Target, bacterial gluconokinase: MKKPRVVIVMGVSGSGKSTIGELLAERNGGVFHDADDFHPPANIAKMASGHPLDDEDRAPWLARLREEVVDATPAGKFTVLACSALKKTYREILGTRTGDVALVYLHGTAETLTERLSNRIGHFMKPGMLESQLATLEEPAADEGLNVSIEGTVDEILSSIESALGLHFPSQPTNSPT

Starting minibinder, 66 residues: QIPIGAYFEGLSDELVDAVFKAAESGKPELVKEAVEERSRRRGKSKETEELLIALFLLLYEELMKQ

Here is the predicted structure of the unmutated complex.
Amino acid sequence: MKKPRVVIVMGVSGSGKSTIGELLAERNGGVFHDADDFHPPANIAKMASGHPLDDEDRAPWLARLREEVVDATPAGKFTVLACSALKKTYREILGTRTGDVALVYLHGTAETLTERLSNRIGHFMKPGMLESQLATLEEPAADEGLNVSIEGTVDEILSSIESALGLHFPSQPTNSPT
Amino acid sequence: QIPIGAYFEGLSDELVDAVFKAAESGKPELVKEAVEERSRRRGKSKETEELLIALFLLLYEELMKQ
């Protein structure tokens, strides 16, 4: 089994992308990047003016991530990128069709995600906040990425990812260690 | 009305959490502090930092509208 060069951790707000991604990189000797750190200033300005981004705005952001994070990771190195990546076209731009870029989808039901967000943010959880993202979400097919339930502890989720990708504790490696 | 879910889709969980924590306490200065701290850690220019502060304060204000 071949260790991926890049792992993209995707999911809706509240799925734990950054927490899982940071720890995954740390435990496996890699570098972590958060996609939201790569927005061009024009995107930030548009959002600050009260307008959400559209796909024309996202295109240069996704291209920058592909170039500066995914393609910039050399063979033999390991990068974890946290990115919502809700549409298949976004994931394709980021390079999930290349054989050494793995996609991990942090999957939660609307009920589970709502419960987790309510526990973190209390009474400011607004109706429909998750429904907008869930309506946008094009869930990856089984052959596109690894579906990982957000049920359970952070350590359980990390161990599931590492086992499936042969990272931290490969079961019986004939390959390189992580 | 700003569709908050569409905004948070592409934003850092750390800063989104900071906005909600600031809203919980009613202290918008916590938003500015969190953006400044992350911006320093991530090497953002002053211009980018100011845009991020404006963005996350806007989101704070939308949360406080109920």

The site on the target includes an acidic patch (Asp34, Asp36, Asp37), a largely nonpolar stretch from Pro41 to Leu53, the basic Arg58 and Arg120, and a hydrophobic surface around Phe124. All structures here are computed, and effects on binding are estimated from those models rather than measured.

## Design 1: Val16Ile

Binder Val16, in helix 2, has no steady target contact. What does Val16Ile do?

Predicted binding is about the same. Isoleucine only grazes target Ser13, probably too lightly to matter.

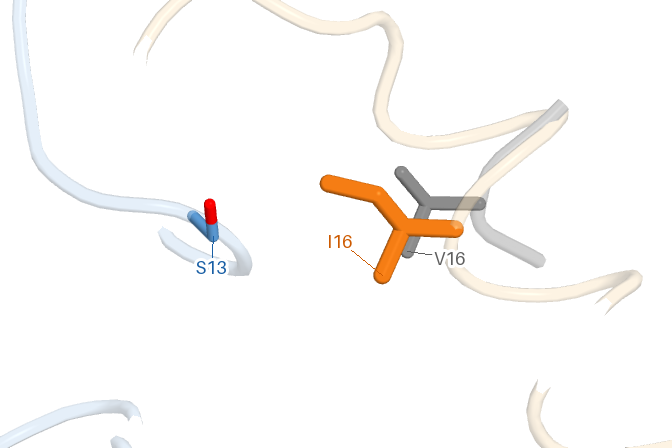
Val16Ile beside target Ser13, with the old side chain gray, the new one orange and target residues blue. These views use one predicted model apiece and draw its polar contacts as dashes; only those that persist from model to model count as bonds in the text.

## Design 2: Ala23Val

Binder Ala23, in helix 2, rests against target Phe124. How does Ala23Val fare?

Predicted binding is weaker. Both position 23 and binder Phe20 lose their packing with that ring, suggesting that branched valine fits poorly here.

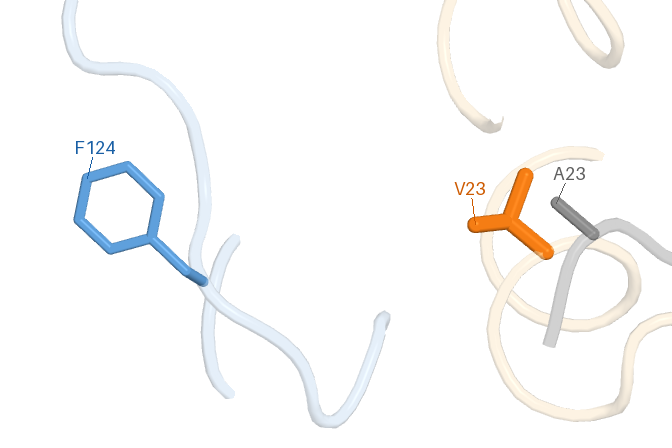
Ala23Val beside target Phe124.

## Design 3: Lys44Leu

The binder's loop residue Lys44 meets target Asp37 through packing, a salt bridge and a hydrogen bond to its backbone. What follows from Lys44Leu?

Predicted binding hardly changes. Leucine keeps only the packing, but new contacts elsewhere, including binder Glu47 with target Pro41, may compensate.

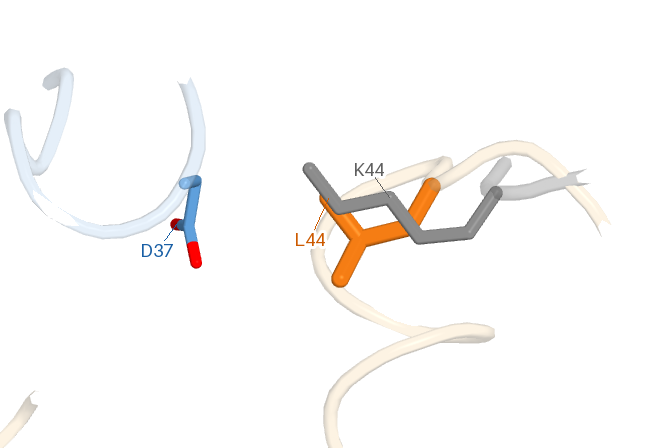
Lys44Leu beside target Asp37.

## Design 4: Ser12Gly

Binder Ser12, in a loop, hydrogen-bonds through its backbone to target Asp36. What happens with Ser12Gly?

The mutation is predicted to diminish binding. The backbone bond survives, but binder Glu9 loses a hydrogen bond to target Ser84. Glycine may make the loop too flexible.

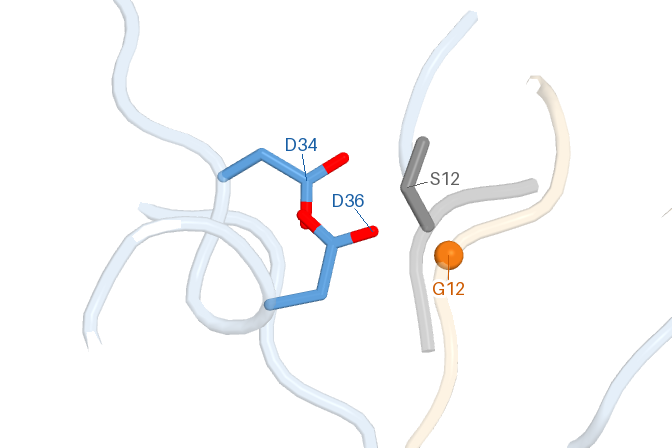
Ser12Gly with target Asp34 and Asp36.

## Design 5: Ile4Ala

Binder Ile4, in helix 1, just brushes target Met129. What is the effect of Ile4Ala?

Predicted binding is much weaker. Alanine settles against that methionine, while binder Tyr7 loses its packing with target Met47, His51 and Pro52. Isoleucine's bulk may hold the helix where the tyrosine can reach them.

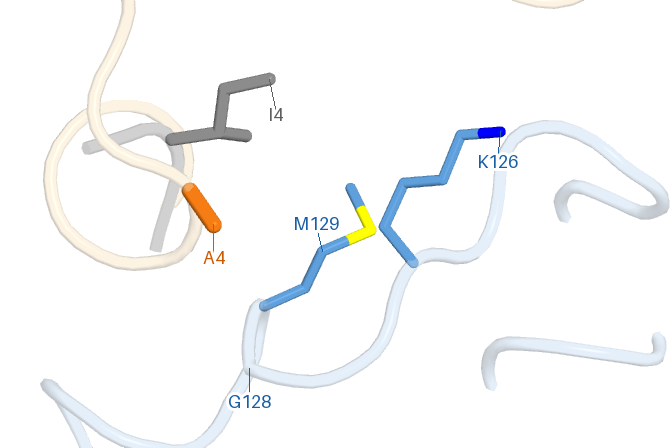
Ile4Ala with target Lys126, Gly128 and Met129.

## Design 6: Arg38Thr

Binder Arg38, in helix 3, forms salt bridges with target Asp34 and Asp37. How does Arg38Thr compare?

It is predicted to diminish binding. Short, neutral threonine makes no steady contact, and the lost charge pairing is the likely cause.

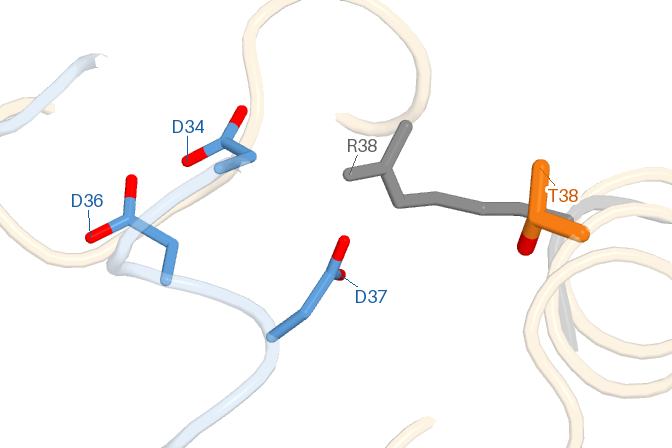
Arg38Thr with target Asp34, Asp36 and Asp37.

## Design 7: Pro3Asp

Binder Pro3, in the loop before helix 1, lies against target Pro52. What does Pro3Asp bring?

Predicted binding is stronger, and this design replaces the starting one as the current lead. Aspartate has no steady target contact, so the benefit may be indirect. Binder Ile2 now meets target Gly50, binder Phe8 reaches target Leu117, and binder Asp13 pairs with target Arg120, although some other contacts lapse.

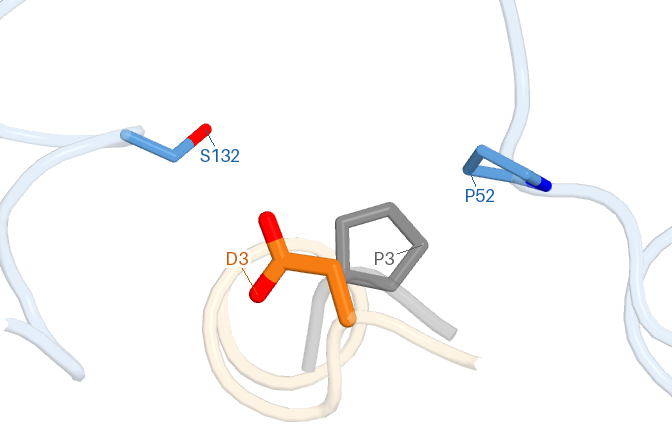
Pro3Asp with target Pro52 and Ser132.

## Design 8: Ala23Val

In the current lead, binder Ala23 still touches target Phe124. How does Ala23Val behave in this background?

Again, predicted binding is weaker. Valine keeps the ring contact this time, but the new packing by binder Ile2 and Phe8 disappears as hydrogen bonds rearrange. Both results suggest that the extra bulk shifts how the binder sits.

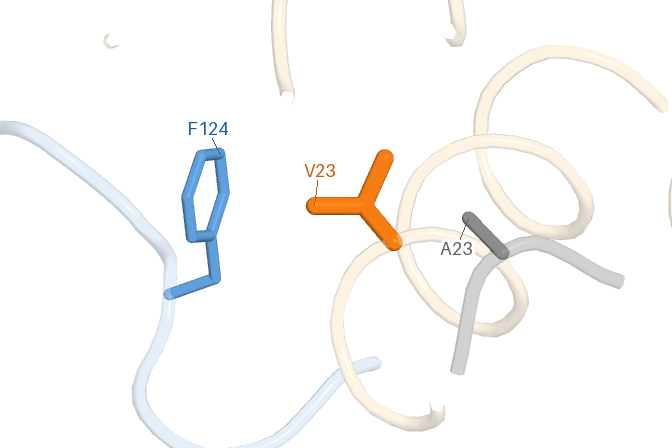
Ala23Val with target Phe124.

## Design 9: Leu58Phe

Binder Leu58, in helix 4, contacts target Ala48. What comes of Leu58Phe?

Predicted binding stays level. The ring lies against target Gly50 instead, while binder Ile2 loses that contact, so packing seems to be traded rather than added.

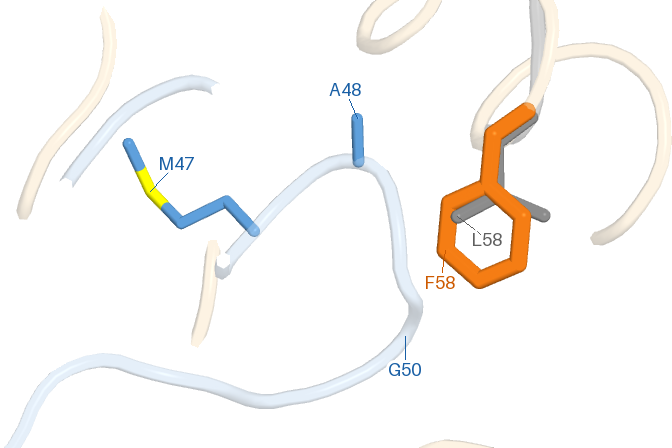
Leu58Phe with target Met47, Ala48 and Gly50.

## Design 10: Arg42Tyr

Binder Arg42, in helix 3, makes salt bridges to target Glu22 and Asp37. What does Arg42Tyr do?

Predicted binding is essentially unchanged, although tyrosine has no steady target contact. A new backbone hydrogen bond from binder Leu11 to target Asp36 may offset the loss.

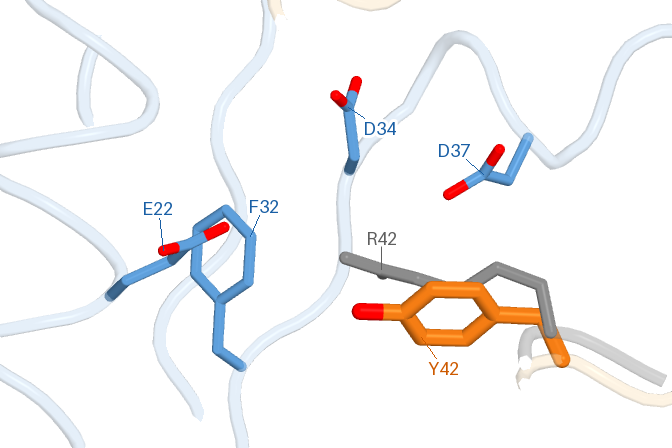
Arg42Tyr with target Glu22, Phe32, Asp34 and Asp37.

## Design 11: Glu24Lys

Binder Glu24, in helix 2, lightly touches target His123 and Phe124. How does the charge reversal Glu24Lys fare?

It leaves predicted binding much the same. Lysine hydrogen-bonds to the backbone of target Arg120 and lies against target Ile121 and Phe124. However, binder Asp13 loses its salt bridge to that arginine, perhaps cancelling the gain.

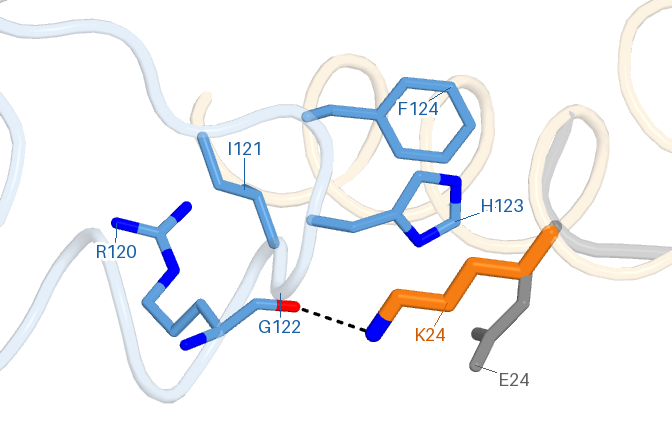
Glu24Lys with target Arg120 through Phe124.

## Design 12: Ser12Asn

In the current lead, binder Ser12 only skims target Asp34 and Asp36. What follows from Ser12Asn?

Predicted binding is similar. Asparagine hydrogen-bonds to target Asp34, while binder Arg42 loses its bridge to target Glu22. Unlike glycine, asparagine may preserve the loop's shape.

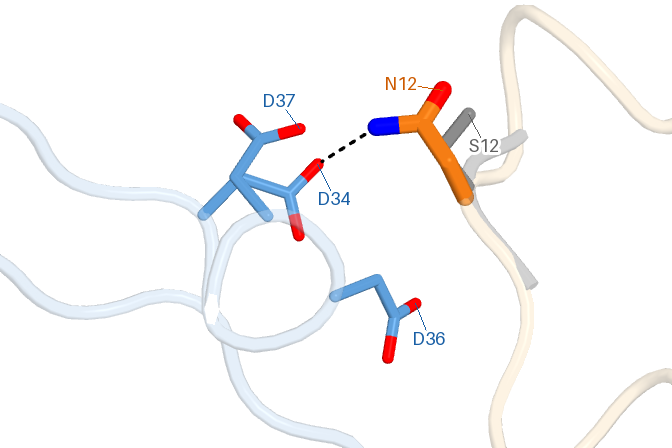
Ser12Asn with target Asp34, Asp36 and Asp37.

## Design 13: Glu24Arg

Binder Glu24 still grazes target His123 and Phe124. What happens with Glu24Arg?

There is little change in predicted binding. Arginine makes only glancing contacts with these residues and with target Arg120 and Ile121. Together with the lysine result, this suggests that charge here matters little.

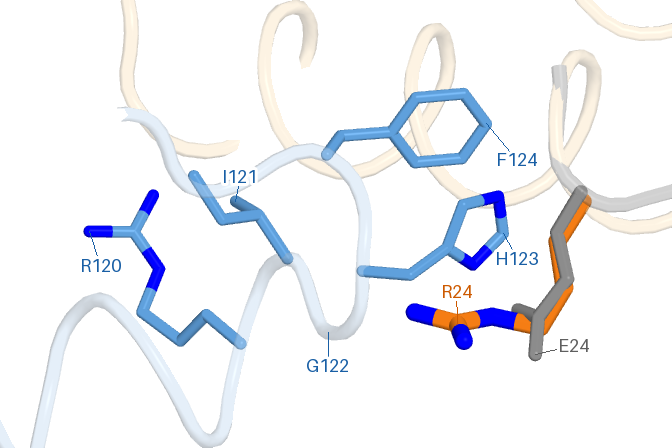
Glu24Arg with target Arg120 through Phe124.

## Design 14: Gly10Asp

The binder's loop residue Gly10 has faint contact with target Asp36 and His39. What is the effect of Gly10Asp?

It is predicted to boost binding and joins Pro3Asp in the current lead. Aspartate forms a salt bridge with target Arg58, nestles against target His39 and Leu53, and hydrogen-bonds through its backbone to the histidine. Filling this space with a complementary charge probably explains the gain.

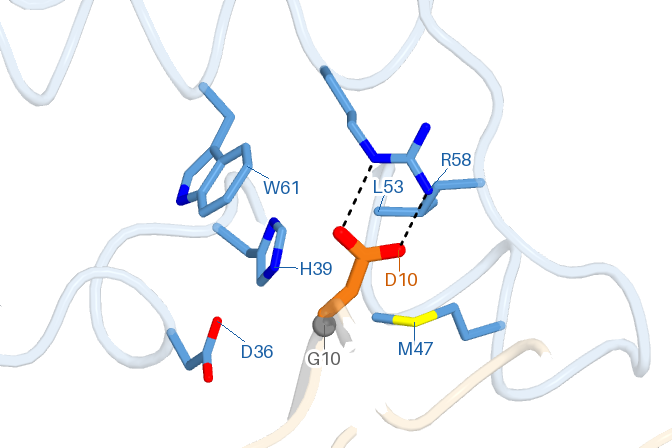
Gly10Asp with target residues including His39, Leu53 and Arg58.

## Design 15: Lys44Asn

Binder Lys44 retains its salt bridge, hydrogen bond and packing with target Asp37. How does Lys44Asn compare?

Predicted binding holds steady, even though asparagine keeps none of them. As with leucine, the lysine's bonds appear dispensable.

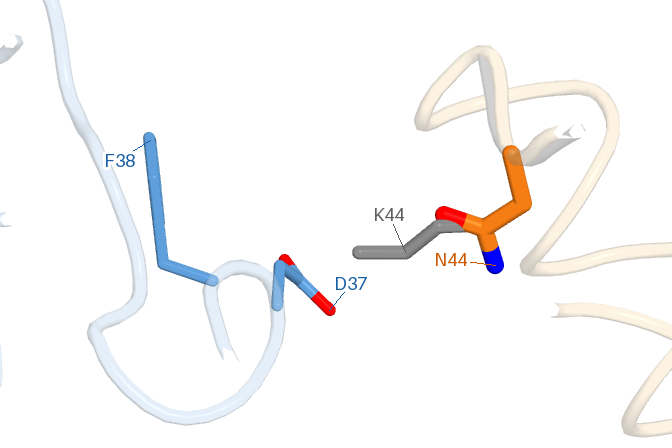
Lys44Asn with target Asp37 and Phe38.

## Design 16: Leu51His

Binder Leu51, in helix 4, sits against target Pro41, Ile44 and Ala45. What does Leu51His do?

Predicted binding is weaker. Histidine loses the proline contact, and binder Tyr7 loses its hydrogen bond to the backbone of target Met47. A polar ring probably suits this nonpolar patch less well.

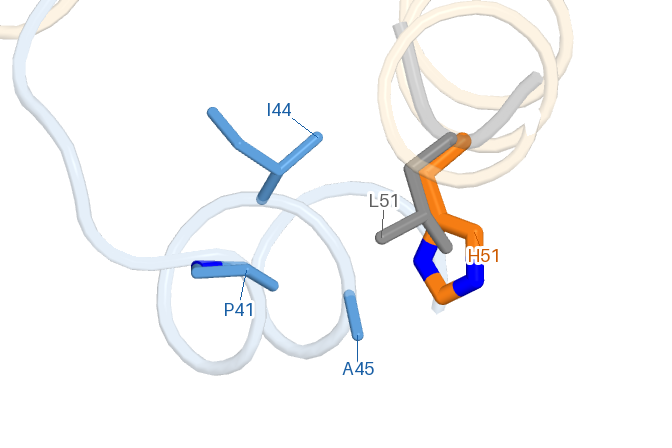
Leu51His with target Pro41, Ile44 and Ala45.

## What this target wants

The best design carries Pro3Asp and Gly10Asp. Its interface is modelled with confidence, and its predicted binding is much stronger than the starting design's.

Final sequence: QIDIGAYFEDLSDELVDAVFKAAESGKPELVKEAVEERSRRRGKSKETEELLIALFLLLYEELMKQ

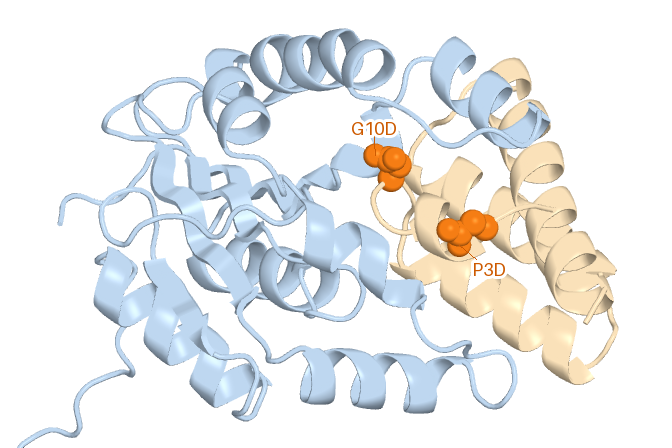
The final complex, with the target pale blue, the binder pale orange and the Pro3Asp and Gly10Asp side chains as orange spheres.

The predictions favor acidic side chains at binder positions 9 and 10, facing target Arg58, and arginine at binder position 38, facing the acidic patch. They also prefer aspartate to proline at binder position 3, apparently for indirect reasons.

In the model, much of the packing comes from the binder's aromatic Tyr7, Phe8 and Phe20 and its helix 4 leucines. The predictions favor keeping binder Ile4 bulky, Ala23 small and Leu51 nonpolar, and avoiding glycine at position 12. Binder positions 16, 24, 42, 44 and 58 tolerate the mutations tried, with no clear predicted gain.